User: How can a small helical binder grip a surface that mixes exposed hydrophobic side chains with both positive and negative charges? The target is Csm2, a CRISPR system Cms protein from Mediterraneibacter.

Target sequence: MKLTEETYINLAEKVINELSRSKKIVRGREQPIKLITTSKIRNLLAIMMDIKNDILESGTETLTPELAGRIQYLKVRMIYEAGRDESVKEFLRISQLIGCVDKSGTSRKNYLLITRYMEALVAFRKFRGDDE

Starting 86-residue minibinder: SLLAILRRGENKPPRTLAVYFYAILNRVEEEADLEEIERVYKVWEPIYREYLRRYPKGKNKRIRRAIIRQFRILKRLYRRARRAAQ

Computed backbone of the complex, before any changes:
């Protein structure tokens, strides 16, 4: 997956489409995995936007250790939510969001791109309909 | 560039086109000056007109309404930028 300014919308579309077809094997039979709701994606985005707002006050491309640490703790929160909600687990697996956060390091530009990707994911899920 | 992203929405199904327009509006609201809004408008308008021609009123009222509103918002942003540049 190559997340760039030119690809993030197309990638988000592919993620939601693939996610809608996700299945698991239970006792030898395929079963669909419940599609994550717009509300649950938006909850994760809200945490990311809190960090973004503080980043926007920063003037430098290299994030402070505090901001970088908050971004790394975001991964802990994502893992926690995945452990208690299969639809979140599958969303994070297909979107590769945790890997994207890992790769952002201290880069202001890369983190902002991830938030735009999340906004597109929310929009595609919302416009698909049939959820909260 | 914003223009390259916007052109990728051309010929997409209405739901996908609406997301492209939404993403571009967010970027325009954050950072675009008058010159960039004018370039975006010139690319956006023919895509929007082709959408209207291809998908006349009927089904998908919600998506159609969103796309019309998005273009109206772009026009308002353009007008605001022109006034600020005077």
């Amino acid at each position: 997956m190559k997340l760039t300014e030119e690809t993030y919308i197309n990638l988000a579309e592919k993620v939601i489409n693939e996610l809608s077809r996700s299945k698991k094997i239970v006792r030898g039979r395929e079963q669909p995995i419940k599609l994550i709701t717009t509300s649950k994606i938006r909850n994760l985005l809200a945490i990311m936007m809190d960090i973004k707002n503080d980043i926007l006050e920063s003037g430098t491309e290299t994030l402070t250790p505090e901001l970088a640490g908050r971004i790394q703790y975001l991964k802990v929160r994502m893992i926690y939510e995945a452990g208690r909600d299969e639809s979140v687990k599958e969303f994070l697996r297909i979107s590769q969001l945790i890997g994207c956060v890992d790769k952002s390091g201290t880069s202001r530009k890369n983190y902002l791109l991830i938030t735009r990707y999340m906004e597109a994911l929310v929009a595609f899920r919302k416009f698909r309909g049939d959820d909260e | 560039s914003l223009l390259a992203i916007l052109r990728r929405g051309e010929n997409k199904p209405p739901r996908t086109l609406a997301v492209y327009f939404y993403a571009i509006l967010n970027r325009v609201e954050e950072e675009a000056d008058l010159e960039e809004i004018e370039r975006v408008y010139k690319v956006w308008e023919p895509i929007y007109r082709e959408y209207l021609r291809r998908y006349p009123k009927g089904k998908n009222k919600r998506i159609r309404r969103a796309i019309i509103r998005q273009f109206r918002i772009l026009k308002r942003l353009y007008r605001r930028a022109r006034r600020a540049a005077q």

Model: It has to cover nonpolar surface while leaving charged groups with partners or water. Here the binder's second helix makes most of the contacts, reaching from the target's F124 and F127 past I9 to K52 and R116. All structures and outcomes discussed here are computed, with no affinity measured.

User: The first candidate has V19I and Y22H in that helix. V19 touches the target's A123, F124 and F127, and Y22 touches A123. What happens?

Model: The pair is predicted to destabilize the complex greatly, and no reliable binding arrangement emerges. Isoleucine may crowd the patch, or histidine may cover it poorly; their effects cannot be separated.

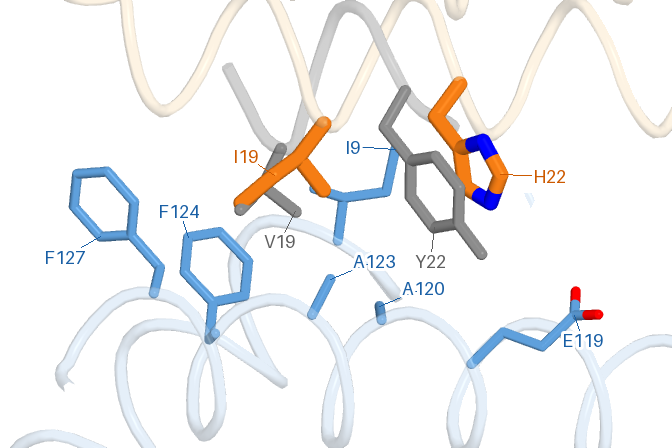
V19I and Y22H near the target's A123, F124 and F127, with old side chains gray, new ones orange and target residues blue. Dashes in these pictures mark polar contacts in a single prediction; the text follows the consensus of the predictions, so the two can differ.

User: What about Y22L, A23G and W44F? Y22 meets the target's A123 and A23 its I9, while W44, in the third helix, has no lasting contact.

Model: Together they are predicted to destabilize the complex. L22 only grazes the target's E119 and A123, G23 grazes Y8, and F44 stays clear. Thinner packing may outweigh a new contact between binder R62 and target K126.

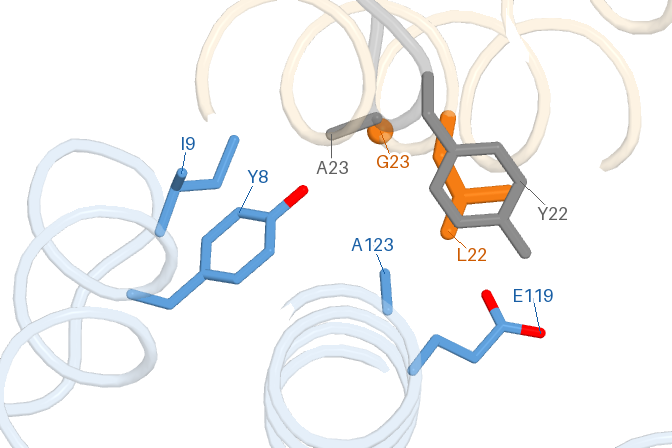
Y22L and A23G beside the target's Y8, I9, E119 and A123.

User: And I63V, where the fourth helix rests against the target's F127?

Model: This mutation is predicted to stabilize the complex and enters the running best. Valine still touches F127, so the contacts leave the gain unexplained; a shorter branched side chain may fit more comfortably.

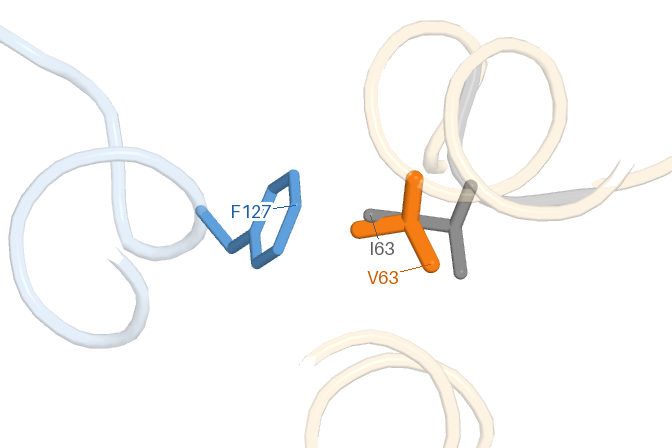
I63V next to the target's F127.

User: I5, in the first helix, brushes the target's E5 and I9. How does I5F fare?

Model: It is predicted to destabilize the complex. The ring lies against the target's Y8 and I9, but binder A23 loses I9 and T16 loses its packing against E13. Despite gains elsewhere, the added bulk may displace the second helix.

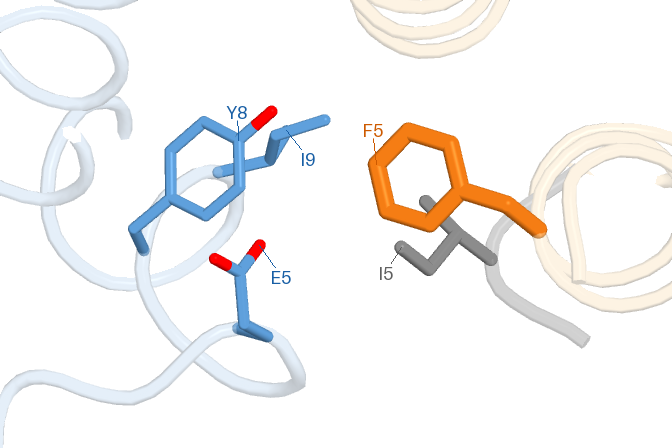
I5F with the target's E5, Y8 and I9.

User: What if I5A replaces that lightly touching isoleucine, along with E31L at a loop position without steady target contact?

Model: A large destabilization of the complex is predicted, with no trustworthy placement of the binder. Neither old residue contributes much directly, so an effect on the binder's fold is possible.

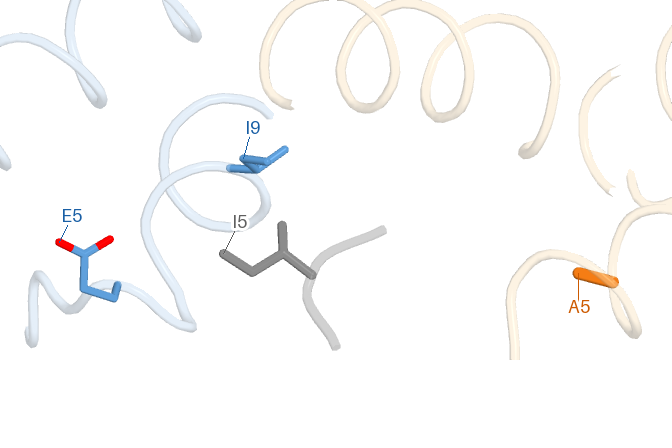
I5A laid onto the earlier design's pose, near the target's E5 and I9.

User: Next are R15P and R27Q in the second helix. R15 lies against the target's F127, while R27 forms a salt bridge with E5 and touches the like-charged R116.

Model: These are predicted to destabilize the complex severely. P15 only skims the target's F124 and F127. Q27 still touches R116 and hydrogen-bonds to Y8, but the salt bridge is gone. Reduced cover of F127 may contribute, though neither mutation is isolated.

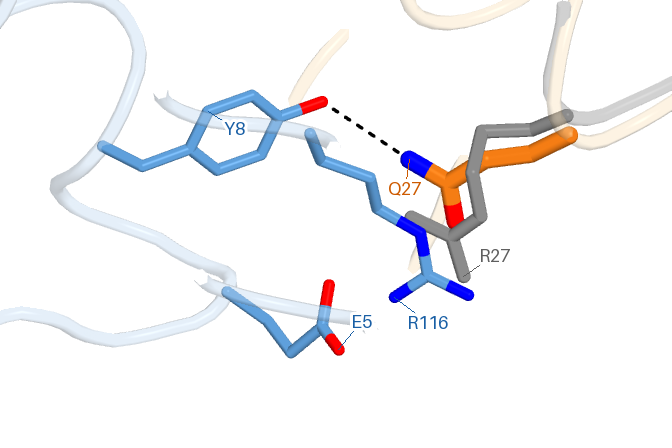
R27Q among the target's E5, Y8 and R116.

User: What does A23P do, at the alanine touching the target's I9?

Model: It is predicted to destabilize the complex sharply, leaving the binding arrangement uncertain. Proline lacks a backbone amide hydrogen and probably distorts the main binding helix.

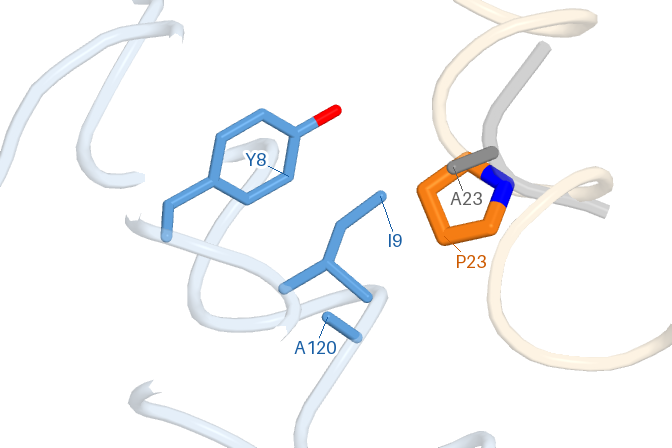
A23P near the target's Y8, I9 and A120.

User: Consider R8V, R27L and V63I. R8, in the first helix, touches the target's E6, R27 meets E5 and R116, and V63 contacts F127.

Model: The prediction is a strong destabilization of the complex. V8 loses steady contact, L27 keeps only R116, and I63 stays against F127. Binder V19 also loses the target's A120. Undoing I63V and removing two arginines near glutamates may each cost something.

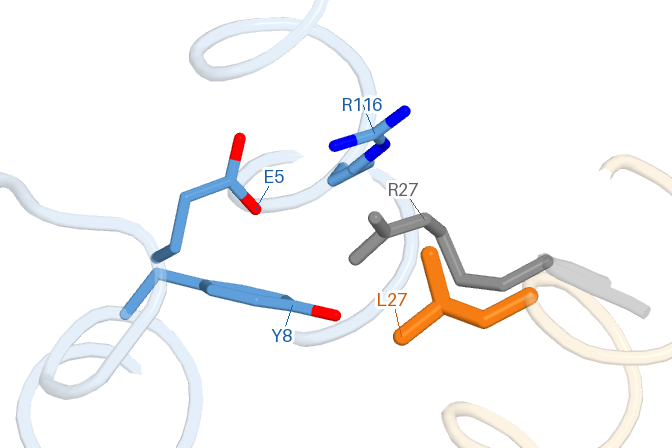
R27L beside the target's E5, Y8 and R116.

User: How about E30Q and E31R? E30 forms a salt bridge with the target's K52 and sits near E119; E31 has no steady partner.

Model: This candidate is predicted to destabilize the complex greatly and yields no dependable pose. Removing two negative charges and adding a positive one plausibly suits the target's K52 and R116 poorly.

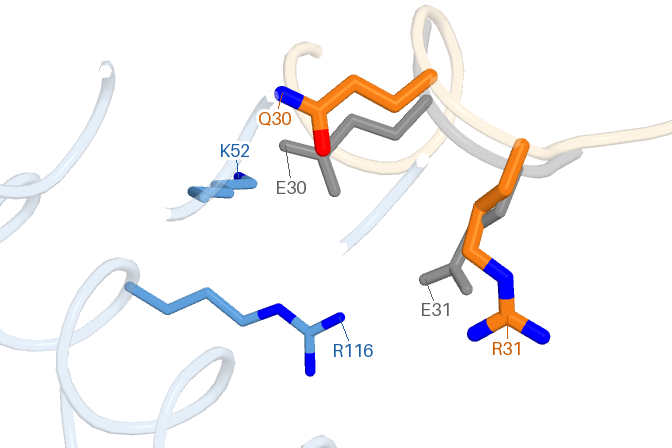
E30Q and E31R laid onto the earlier design's pose, near the target's K52 and R116.

User: And R8K with N26R? R8 touches the target's E6, and N26, in the second helix, hydrogen-bonds to E119.

Model: Predicted to stabilize the complex, both join I63V in the running best. K8 hydrogen-bonds to the backbone of the target's E6. R26 lies along E119 and forms a salt bridge with it, which may outweigh being near the positive K52. Either mutation could supply the gain.

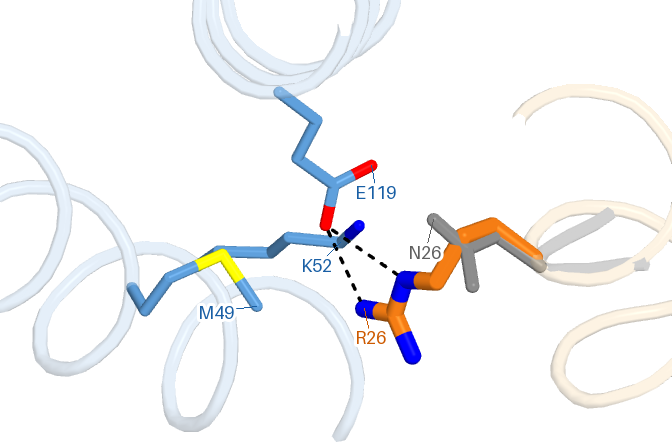
N26R with the target's M49, K52 and E119.

User: What does I5F do on this background, where I5 still grazes the target's E5 and I9?

Model: Again it is predicted to destabilize the complex. F5 reaches the target's Y8 and I9, while binder A23 loses I9 and Y22 loses A123. The repeated loss at A23 suggests that the ring competes with the second helix for room.

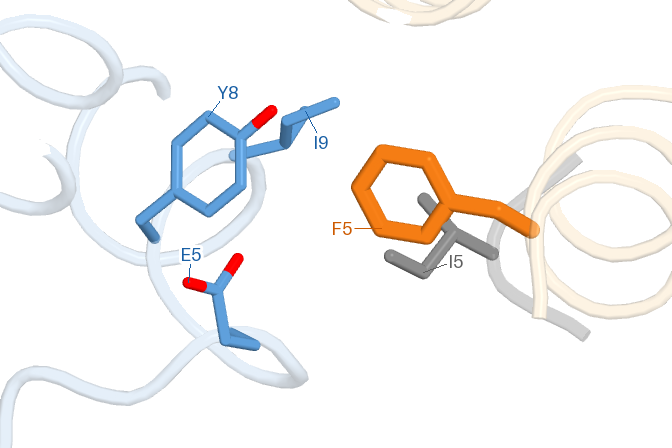
I5F against the target's E5, Y8 and I9.

User: Take A23G with R27Q. A23 touches the target's I9, and R27 bridges to E5 and lies against R116.

Model: The combination is predicted to destabilize the complex substantially. G23 merely brushes the target's Y8, Q27 retains only R116, and binder Y22 loses A123. In this setting, the lost contacts apparently go uncompensated.

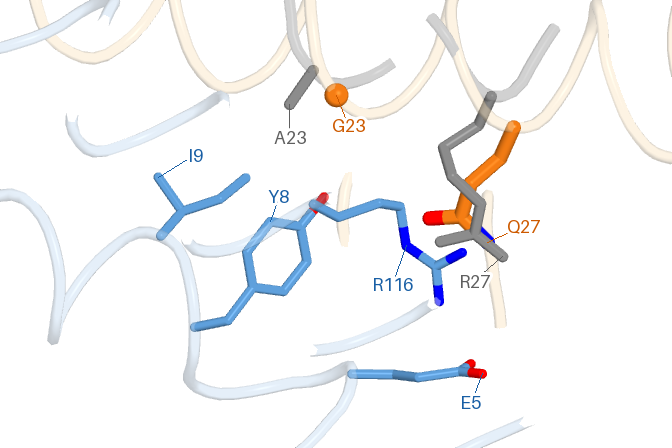
R27Q and A23G near the target's E5, Y8, I9 and R116.

User: What about Y20F and A23L, two second-helix positions that both touch the target's I9?

Model: They are predicted to destabilize the complex. Both keep I9, and L23 also reaches the target's E119 and A120. However, binder V19 loses A120 and R62 loses F127, so leucine may wedge the surfaces apart. The missing tyrosine hydroxyl could also matter.

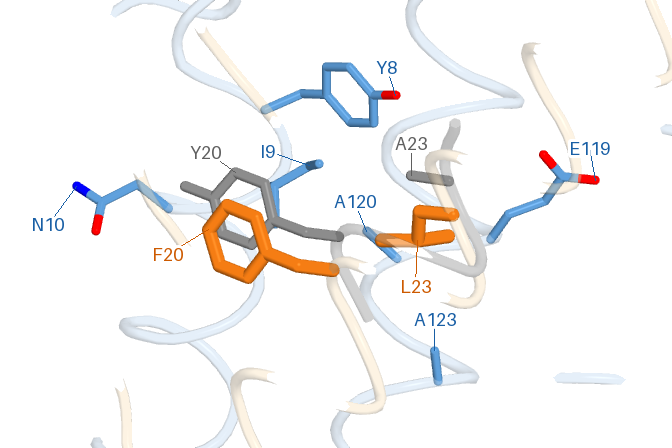
A23L and Y20F near the target's Y8, I9, N10, E119, A120 and A123.

User: Now K8R, A23G and G58P? K8 hydrogen-bonds to the target's E6 backbone, A23 touches I9, and G58 sits in a loop without steady contact.

Model: For this set, destabilization of the complex is predicted. R8 touches E6 without the hydrogen bond, G23 grazes Y8, and P58 makes no lasting contact. Binder V19 gains the target's I9, but Y22 loses A123. Those losses or a stiffened loop could be responsible.

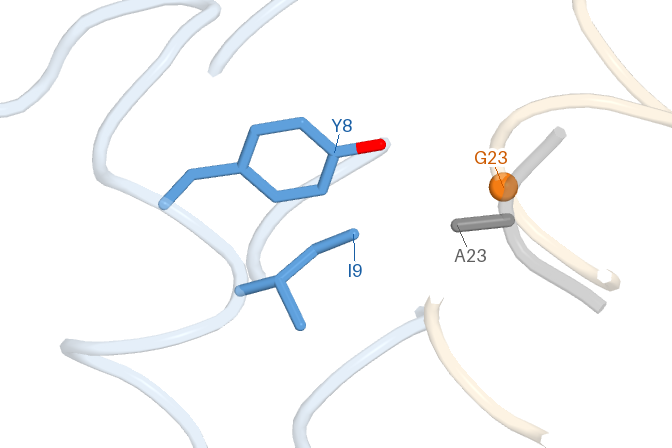
A23G beside the target's Y8 and I9.

User: How do R15Y, R27K and A66D fare? R15 and the fourth helix's A66 touch the target's F127, with R15 also hydrogen-bonding to its backbone. R27 meets E5 and R116.

Model: They are predicted to destabilize the complex heavily, and the binder cannot be placed reliably. Burying aspartate against an aromatic ring is a plausible cost, although the other mutations may share the blame.

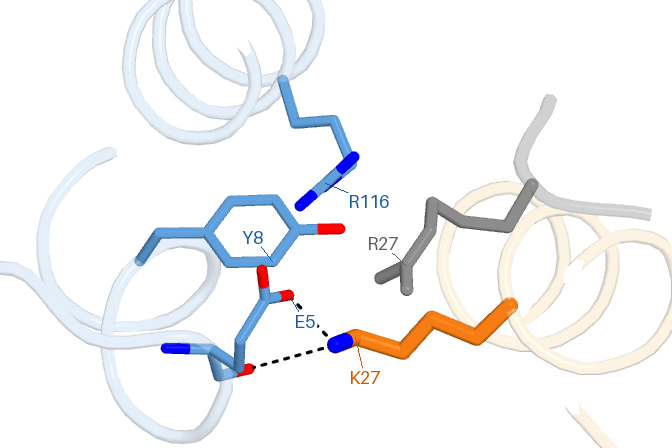
R27K near the target's E5, Y8 and R116.

User: And Y22L, A23G and R27Q together? Y22 touches the target's E119 and A123, A23 touches I9, and R27 contacts E5 and R116.

Model: This trio is predicted to stabilize the complex and becomes the running best. L22 rests against the target's E119, G23 skims Y8 and R116, and Q27 touches R116. Binder I5 gains the target's E5, V19 gains I9 but loses A123, and R26 gains R116, while K8 loses its hydrogen bond.

A23G and R27Q without Y22L fare much worse on the same background, so leucine makes the difference here. Yet Y22L and A23G also appear in an earlier losing candidate. Perhaps shrinking all three side chains lets the helix settle differently, with R26 available to anchor it.

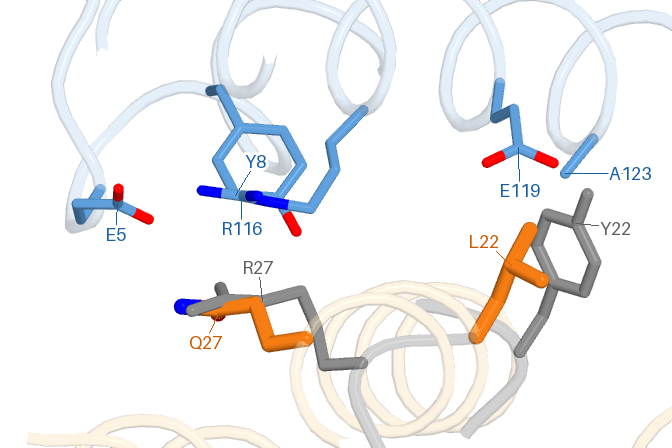
R27Q and Y22L with the target's E5, Y8, R116, E119 and A123.

User: Which design is best overall?

Model: That last candidate, carrying R8K, Y22L, A23G, N26R, R27Q and I63V. It is predicted to form a far more stable complex than the starting design, with a confidently modelled interface.

Final sequence: SLLAILRKGENKPPRTLAVYFLGILRQVEEEADLEEIERVYKVWEPIYREYLRRYPKGKNKRVRRAIIRQFRILKRLYRRARRAAQ

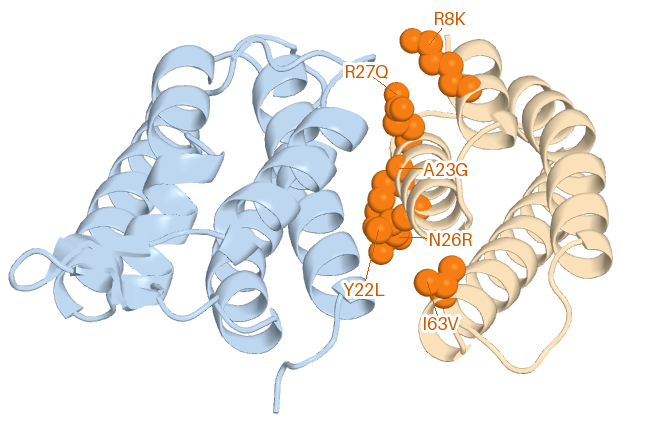
The final complex, with the target pale blue, the binder pale orange and side chains that differ from the start as orange spheres.

User: What does this target want from a binder?

Model: The predictions favor close nonpolar packing flanked by matched charges. Binder V19 covers the target's I9, A120, F124 and F127, and Y20 adds contact with I9. Compact A18, V63 and A66 surround F127, together with the long side chains of R15 and R62. Among the polar contacts, binder T16 hydrogen-bonds to the target's E13, positive R26 pairs with E119, and negative E30 pairs with K52 and R116.

Leucine at binder position 22, glycine at 23 and glutamine at 27 are favored as a set. The predictions disfavor phenylalanine at 5 and proline at 23. Less certainly, since these mutations come with others, they also argue against extra bulk at 19 or 23, aspartate at 66 and losing the negative charge at 30.